# Mutational analysis of a minibinder against a Roadblock/LC7 domain-containing protein

The target is a Roadblock/LC7 domain-containing protein from Hymenobacter.

Target sequence: MKPKNYRRKATRQSGLSKTNNLIAPPEDQAEQLVHQILAVLPSLRLVAVVDVADGRCQAGWSGLDDVTPQTAAQHSAALVRYQQLAVHQLEEEAVEEMSFLLSTQLHLVRMLPGGQQFLYLVGEKESISLGLVREQLRGQLQPLMLSN

Starting binder: MSEAEKLIVLLFKLMIQAKPIVKPIEKSKSVKAELITSSGRYSVELGGEPLKEAIKIVEEELKQ

In silico complex, binder last:
Amino acid sequence: MKPKNYRRKATRQSGLSKTNNLIAPPEDQAEQLVHQILAVLPSLRLVAVVDVADGRCQAGWSGLDDVTPQTAAQHSAALVRYQQLAVHQLEEEAVEEMSFLLSTQLHLVRMLPGGQQFLYLVGEKESISLGLVREQLRGQLQPLMLSN
Amino acid sequence: MSEAEKLIVLLFKLMIQAKPIVKPIEKSKSVKAELITSSGRYSVELGGEPLKEAIKIVEEELKQ
Repeated sequence: MKPKNYRRKATRQSGLSKTNNLIAPPEDQAEQLVHQILAVLPSLRLVAVVDVADGRCQAGWSGLDDVTPQTAAQHSAALVRYQQLAVHQLEEEAVEEMSFLLSTQLHLVRMLPGGQQFLYLVGEKESISLGLVREQLRGQLQPLMLSN
Repeated sequence: MSEAEKLIVLLFKLMIQAKPIVKPIEKSKSVKAELITSSGRYSVELGGEPLKEAIKIVEEELKQ
């Protein structure tokens, strides 16, 4: 089943408007966040700060040979958008985090304050656990949440 | 099936749709997916033949 009338990309961030992105971290803050996360979780194989609406990689790093941060951003944003649509049908629900534990890899999506961007992480389960990731992210994301 | 269980199944389906990021799912023995929303935490774990069947069903639906 396909949605009708979804043949075009309706939204572009072509205009310079500061009011629409006041909650989202600026690009230099996204680069700082990526750096800080890699400093406390150096075994991660991929980190990206991603714009939900268009899948733009605001900042990222990949140690995977066949995956760029930009490609990971595009596909993870598509996943987030579909999941947000699904949870919206459940009365004012908002996605906060998604995680996937595969045989050898851990994937985590964590929404950033404002809901316009998310953090996407990939790691090896042998080197990192979901509990460790959540613990470290709590400390790194706290400054962004205090800006409310 | 409750609405929460529907969300978990849909999360699993959407994970399969993101093929380039989750290509290793087809090689995995099991997958655990978790969704945290403003109202709760939901998880599903599939392995073995149930996982293979779920992937087939989703892939056939996506060919629509």

All structures and changes in binding described here are computational predictions, and none is confirmed by measurement.

## 1. Leu14 to Val, Lys29 to Arg

Introduced into the starting binder, Leu14 to Val and Lys29 to Arg are predicted to be neutral for binding. In helix 1, the smaller valine keeps leucine's hydrophobic contacts with target Leu79 and Tyr82. Loop residue Arg29 adds a backbone hydrogen bond to target Ser103 without evident benefit. The starting binder remains the baseline.

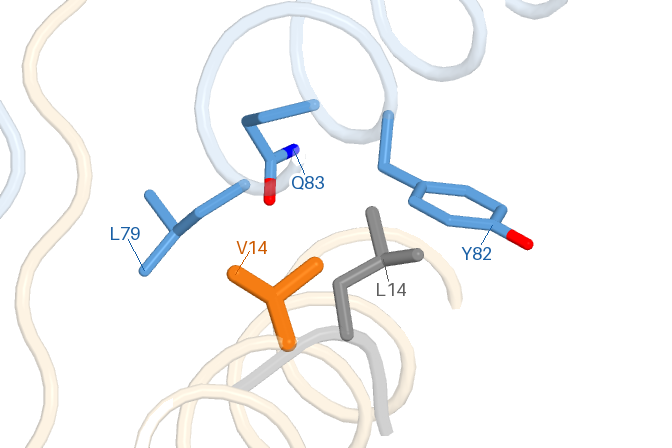
Leu14 to Val beside target Leu79, Tyr82 and Gln83, with the old side chain gray, the new one orange and target residues blue. Throughout, dashed lines are the polar contacts of just the one model drawn; the discussion ignores those that don't recur across predictions.

## 2. Leu10 to Gln, Ser39 to Lys

Upon mutation of Leu10 to Gln and Ser39 to Lys, the complex is predicted to form as readily as before. Gln10, in helix 1, loses marginal contacts with target Gln83 and Ala86. Loop residue Lys39 rests against target Glu93 and trades serine's hydrogen bond to it for one to the Glu91 backbone, perhaps an even exchange.

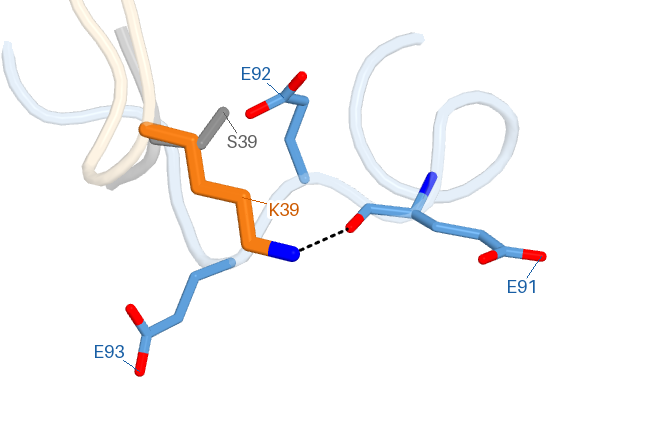
Ser39 to Lys beside target Glu91, Glu92 and Glu93.

## 3. Leu7 to Asn, Val31 to Leu

It would seem that Leu7 to Asn with Val31 to Leu leaves predicted affinity where it was. In helix 1, Leu7 lies against target Ala86, Val87 and Leu90, whereas the polar asparagine only grazes Gln83 and Ala86. In strand 1, residue 31 shifts from target Leu102 to Phe100, and binder Met15 reaches target Leu79, which may compensate.

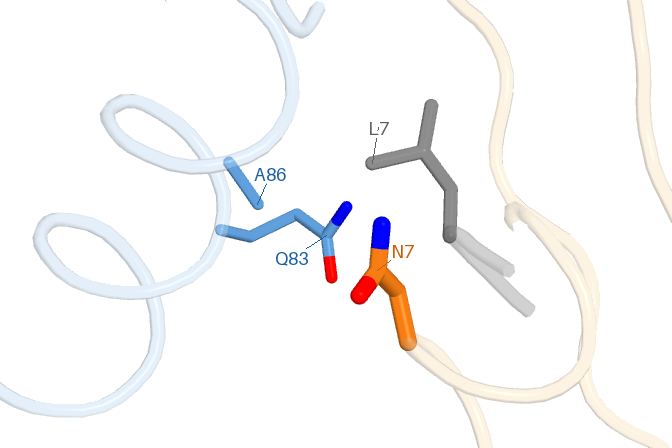
Leu7 to Asn near target Gln83 and Ala86, with the old binder superimposed on the new pose.

## 4. Lys29 to Asn, Ser39 to Ala

For Lys29 to Asn with Ser39 to Ala, the computed verdict is neutral. Neither residue at position 29 holds a lasting target contact. Ala39 touches target Glu93 but lacks serine's hydrogen-bonding hydroxyl; a new bond from binder Tyr42 to that glutamate may substitute.

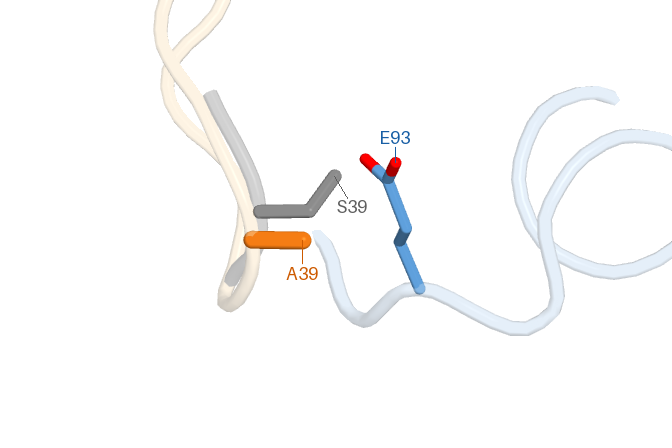
Ser39 to Ala beside target Glu93.

## 5. Glu3 to Asp, Pro20 to Ser

Introduced together, Glu3 to Asp and Pro20 to Ser make no clear difference to predicted binding. Asp3 preserves the helix 1 contact with target Leu90. In helix 2, Ser20 only brushes target Ala72 and His75, where proline sits against the histidine, and binder Ile21 loses target Tyr120. This loosening appears tolerated.

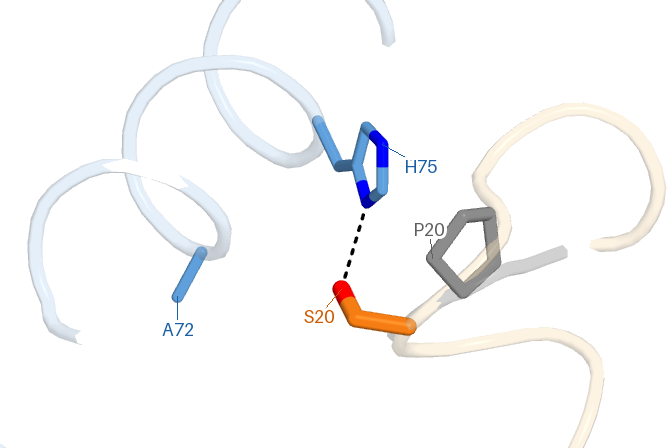
Pro20 to Ser near target Ala72 and His75.

## 6. Leu14 to Gly, Pro20 to Phe

Upon mutation of Leu14 to Gly and Pro20 to Phe, the modelled complex forms more readily. Phe20 offers target His75 a broad aromatic face in place of proline's small ring. Gly14 largely gives up target Leu79 and Tyr82, while binder Lys13 settles against that tyrosine. The aromatic contact is a plausible cause, but neither mutation is tested alone. Both enter the baseline.

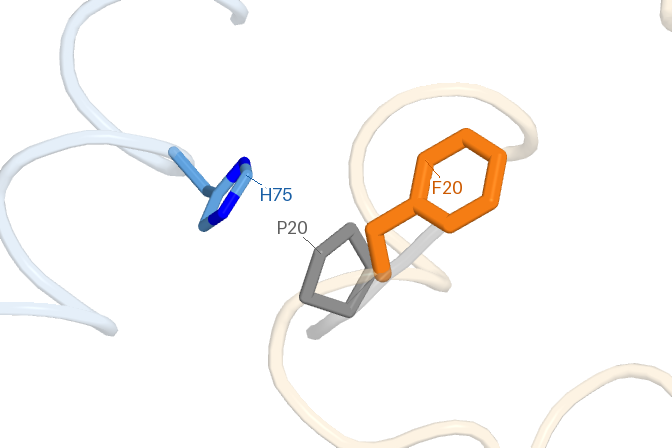
Pro20 to Phe beside target His75.

## 7. Leu11 to Glu, Tyr42 to Trp

Leu11 to Glu with Tyr42 to Trp appears to leave predicted affinity lower. From helix 1, Leu11 contacts target Gln83, Met98 and Phe100; glutamate loses Met98 and scarcely reaches the others. A charge probably suits this largely hydrophobic patch poorly, although Trp42 in strand 2, now grazing target Glu93, may contribute.

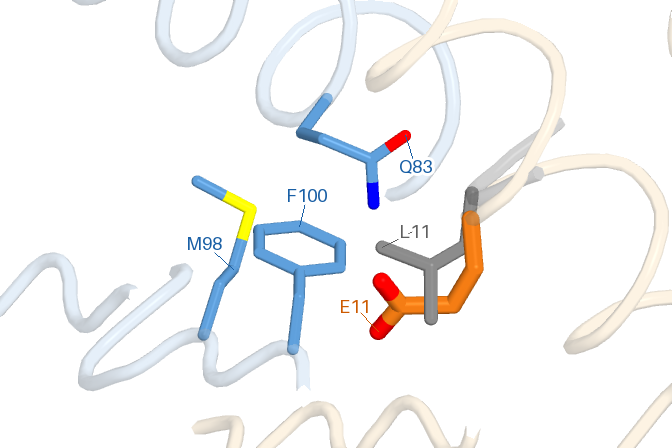
Leu11 to Glu near target Gln83, Met98 and Phe100.

## 8. Leu11 to Phe, Val22 to Ala, Thr37 to Val

This design combines Leu11 to Phe, Val22 to Ala and Thr37 to Val, and the computed verdict is destabilizing for binding. Phe11 keeps leucine's partners, and position 22 in helix 2 has no stable target contact either way. In strand 1, Val37 retains target Val87 and adds Glu93 and Ala94. These contacts do not explain the decline.

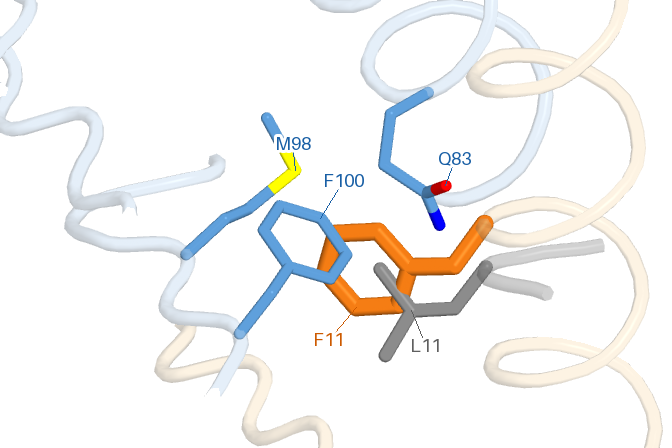
Leu11 to Phe beside target Gln83, Met98 and Phe100.

## 9. Leu10 to Met, Lys29 to Arg, Ile36 to Leu

Introduced into the baseline, Leu10 to Met, Lys29 to Arg and Ile36 to Leu are predicted to be neutral. Met10 still meets target Tyr82 and Ala86, and Arg29 keeps a backbone hydrogen bond to target Ser103. In strand 1, Leu36 preserves the backbone pairing with target Glu96 and Glu97, consistent with bonds that need no particular side chain.

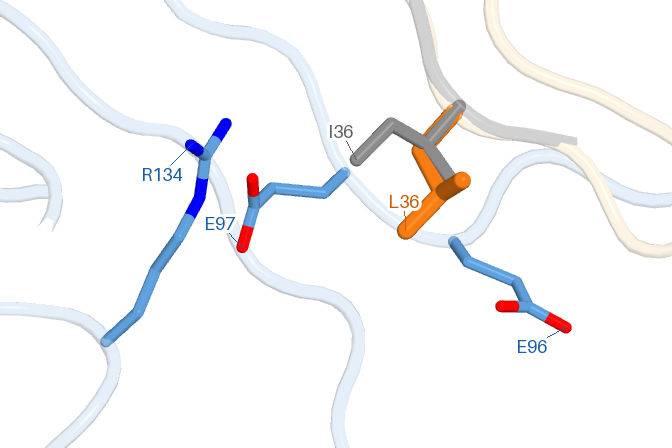
Ile36 to Leu near target Glu96, Glu97 and Arg134.

## 10. Leu7 to Met, Leu35 to Phe

Upon mutation of Leu7 to Met and Leu35 to Phe, the complex is expected to form less readily. Met7 keeps target Leu90 but loses Val87. In strand 1, Leu35 fits among target Gln83, Val95 and Met98, whereas phenylalanine retains only Met98. The rigid ring may fit poorly here, though either mutation could be responsible.

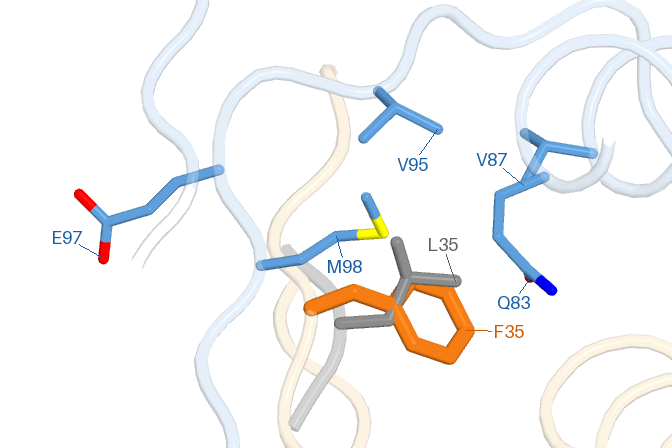
Leu35 to Phe near target Gln83, Val95 and Met98.

## 11. Lys29 to Asn, Glu34 to Tyr

It would seem that Lys29 to Asn with Glu34 to Tyr lowers predicted affinity. In strand 1, Tyr34 keeps the backbone pairing with target Ser99 and reaches Leu101 and Leu130, but forfeits the salt bridge to Arg134. Asn29 loses the backbone hydrogen bond to target Ser103. Since Asn29 is tolerated in design 4, the missing charge pair is the likelier cause.

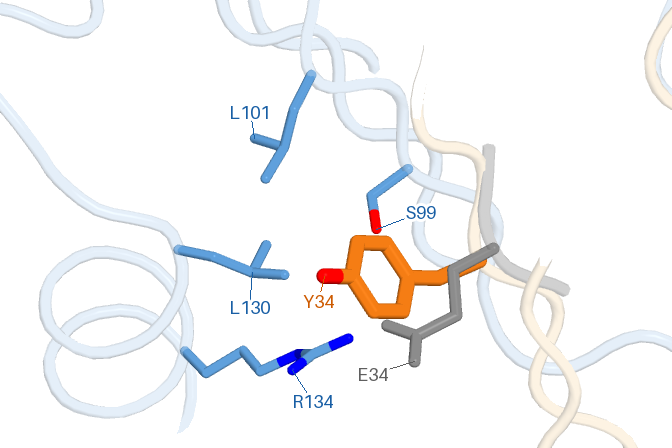
Glu34 to Tyr near target Ser99, Leu101, Leu130 and Arg134.

## 12. Ala18 to Asp, Ile21 to Phe

For Ala18 to Asp with Ile21 to Phe, the computed verdict is strongly stabilizing for binding. Ile21 in helix 2 only skims target Tyr120, whereas Phe21 lies against His75, Ser76, Leu79 and Phe100, spanning a target helix and strand. Loop residue 18 moves from target Leu79 to His75, with which the aspartate forms a hydrogen bond. Fuller packing and this polar anchor may both contribute, and both mutations join the baseline.

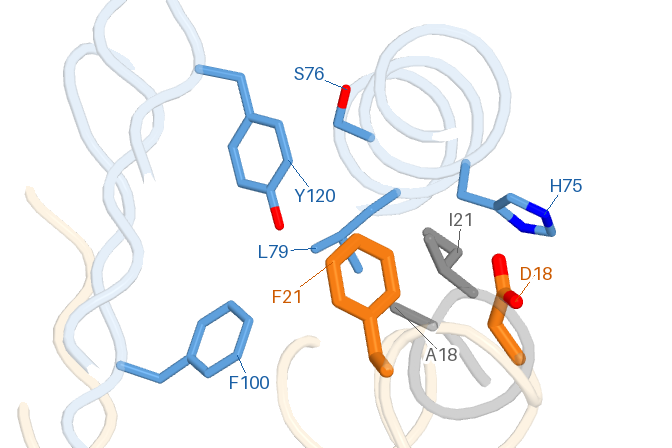
Ile21 to Phe and Ala18 to Asp near target His75, Ser76, Leu79 and Phe100, with the old binder superimposed on the new pose.

## 13. Ile36 to Thr, Ser38 to Pro

Introduced into this baseline, Ile36 to Thr and Ser38 to Pro are neutral for predicted binding. Thr36 maintains the backbone pairing with target Glu96 and Glu97. Loop residue Pro38, with neither amide hydrogen nor hydroxyl, loses serine's hydrogen bonds to target Ala94 but rests against Ala94 and Glu96, which may compensate. The baseline is unchanged.

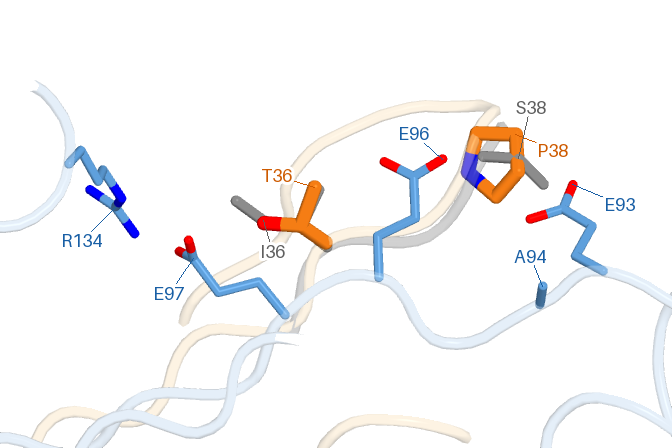
Ile36 to Thr and Ser38 to Pro near target Ala94, Glu96 and Glu97.

## 14. Ser30 to Glu, Ser38 to Ile

Upon mutation of Ser30 to Glu and Ser38 to Ile, the complex is predicted to form far less readily. In the baseline, Ser30 of strand 1 lightly contacts target Leu101, Leu102 and Ser103, while Ser38 bonds to target Ala94. The variant cannot be placed reliably on the target, so its contacts and the cause of the loss are unknown.

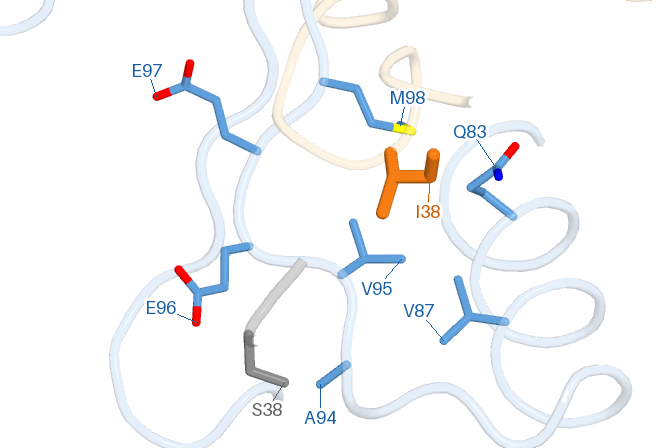
Ser38 to Ile near target Ala94, Val95 and Glu96, with the variant superimposed on the baseline pose.

## 15. Leu10 to Ala, Leu11 to Phe, Ser38 to Pro

Together, Leu10 to Ala, Leu11 to Phe and Ser38 to Pro appear to leave predicted affinity higher. Phe11 keeps target Leu79 and extends to Met98, Ser99 and Phe100, while Ala10 largely withdraws from target Tyr82 and Ala86. Pro38 again exchanges hydrogen bonds for packing. Because Phe11 also occurs in the unfavorable design 8, any benefit probably depends on its surroundings, perhaps the smaller neighbor at position 10. All three mutations enter the baseline.

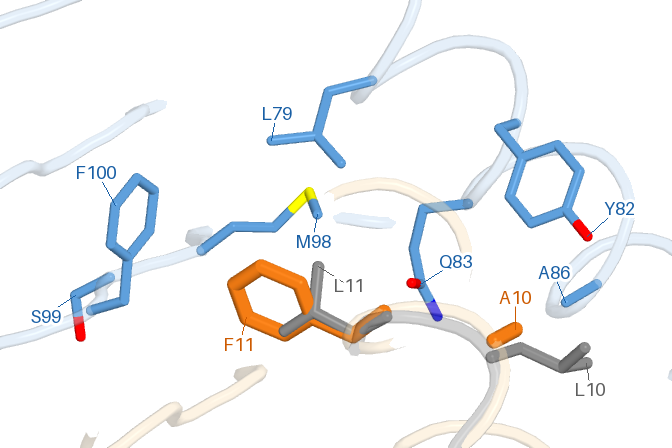
Leu11 to Phe and Leu10 to Ala near target Leu79, Tyr82, Ala86, Met98 and Phe100.

## 16. Ala10 to Val, Ile25 to Phe, Leu35 to Phe

The mutations are Ala10 to Val, Ile25 to Phe and Leu35 to Phe, and the computed verdict is destabilizing for binding. Val10 sits more firmly against target Tyr82, Gln83 and Ala86, as does Phe25 of helix 2 against target Leu102. Phe35 trades target Val95 for Met98, and binder Thr37 loses packing against target Glu93 and Ala94. As in design 10, a ring at position 35 may disturb the strand, although its effect is not isolated.

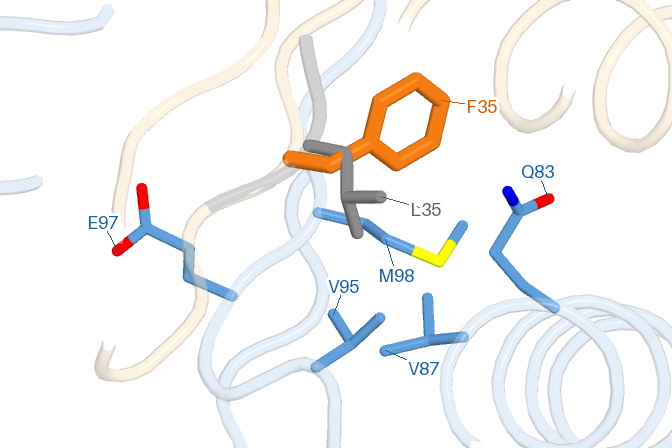
Leu35 to Phe near target Gln83, Val95 and Met98.

## 17. Thr37 to Val, Ile57 to Glu

Introduced into the baseline, Thr37 to Val and Ile57 to Glu are predicted to be neutral. Valine gives up threonine's hydrogen bond to target Glu93 and gains a hydrophobic contact with Val87, possibly balancing the loss. Position 57, in helix 3, makes no lasting target contact with either side chain.

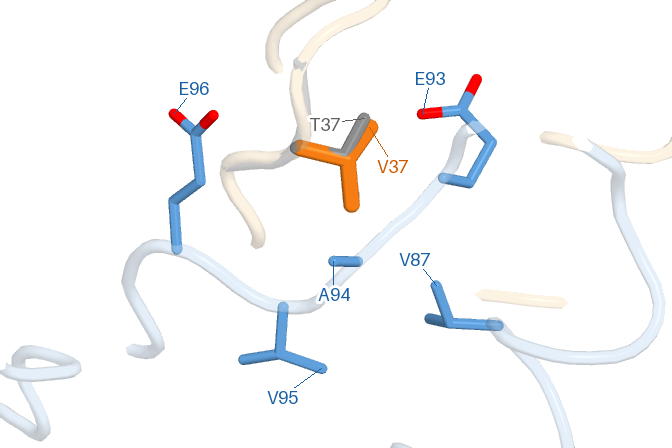
Thr37 to Val near target Val87, Glu93 and Ala94.

## The best design and the target's preferences

Design 15 is the best overall, with predicted binding far better than that of the starting binder. It carries Gly14 and Phe20 from design 6, Asp18 and Phe21 from design 12, and its own Ala10, Phe11 and Pro38.

Final binder: MSEAEKLIVAFFKGMIQDKFFVKPIEKSKSVKAELITPSGRYSVELGGEPLKEAIKIVEEELKQ

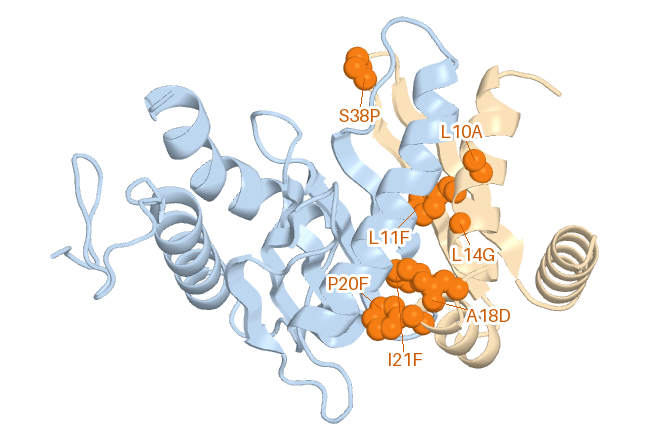
The final complex, with the target pale blue, the binder pale orange and side chains that differ from the start as orange spheres.

The predictions favor a binder that pairs a strand with the target's strand and covers the adjacent hydrophobic surface with helical side chains. Binder positions 32, 34 and 36 supply backbone hydrogen bonds along target Glu96 to Leu101, and position 36 accepts isoleucine, leucine or threonine. The preferred strand has an acidic residue at 34, facing target Arg134, and leucine at 35.

On the binder's helices, the favored combinations place aromatic rings at 20 and 21 around target His75, supported by a hydrogen-bonding aspartate in the loop at 18. Position 11 suits a large hydrophobic residue directed toward target Leu79, Met98 and Phe100, with phenylalanine favored only in some contexts. Binder positions 10 and 14 can be small, and 39 tolerates varied chemistry.

Although every mutation is assessed alongside others, the predictions argue against a negative charge at binder position 11, loss of the salt bridge at 34, phenylalanine at 35, and especially the combination of Glu30 with Ile38.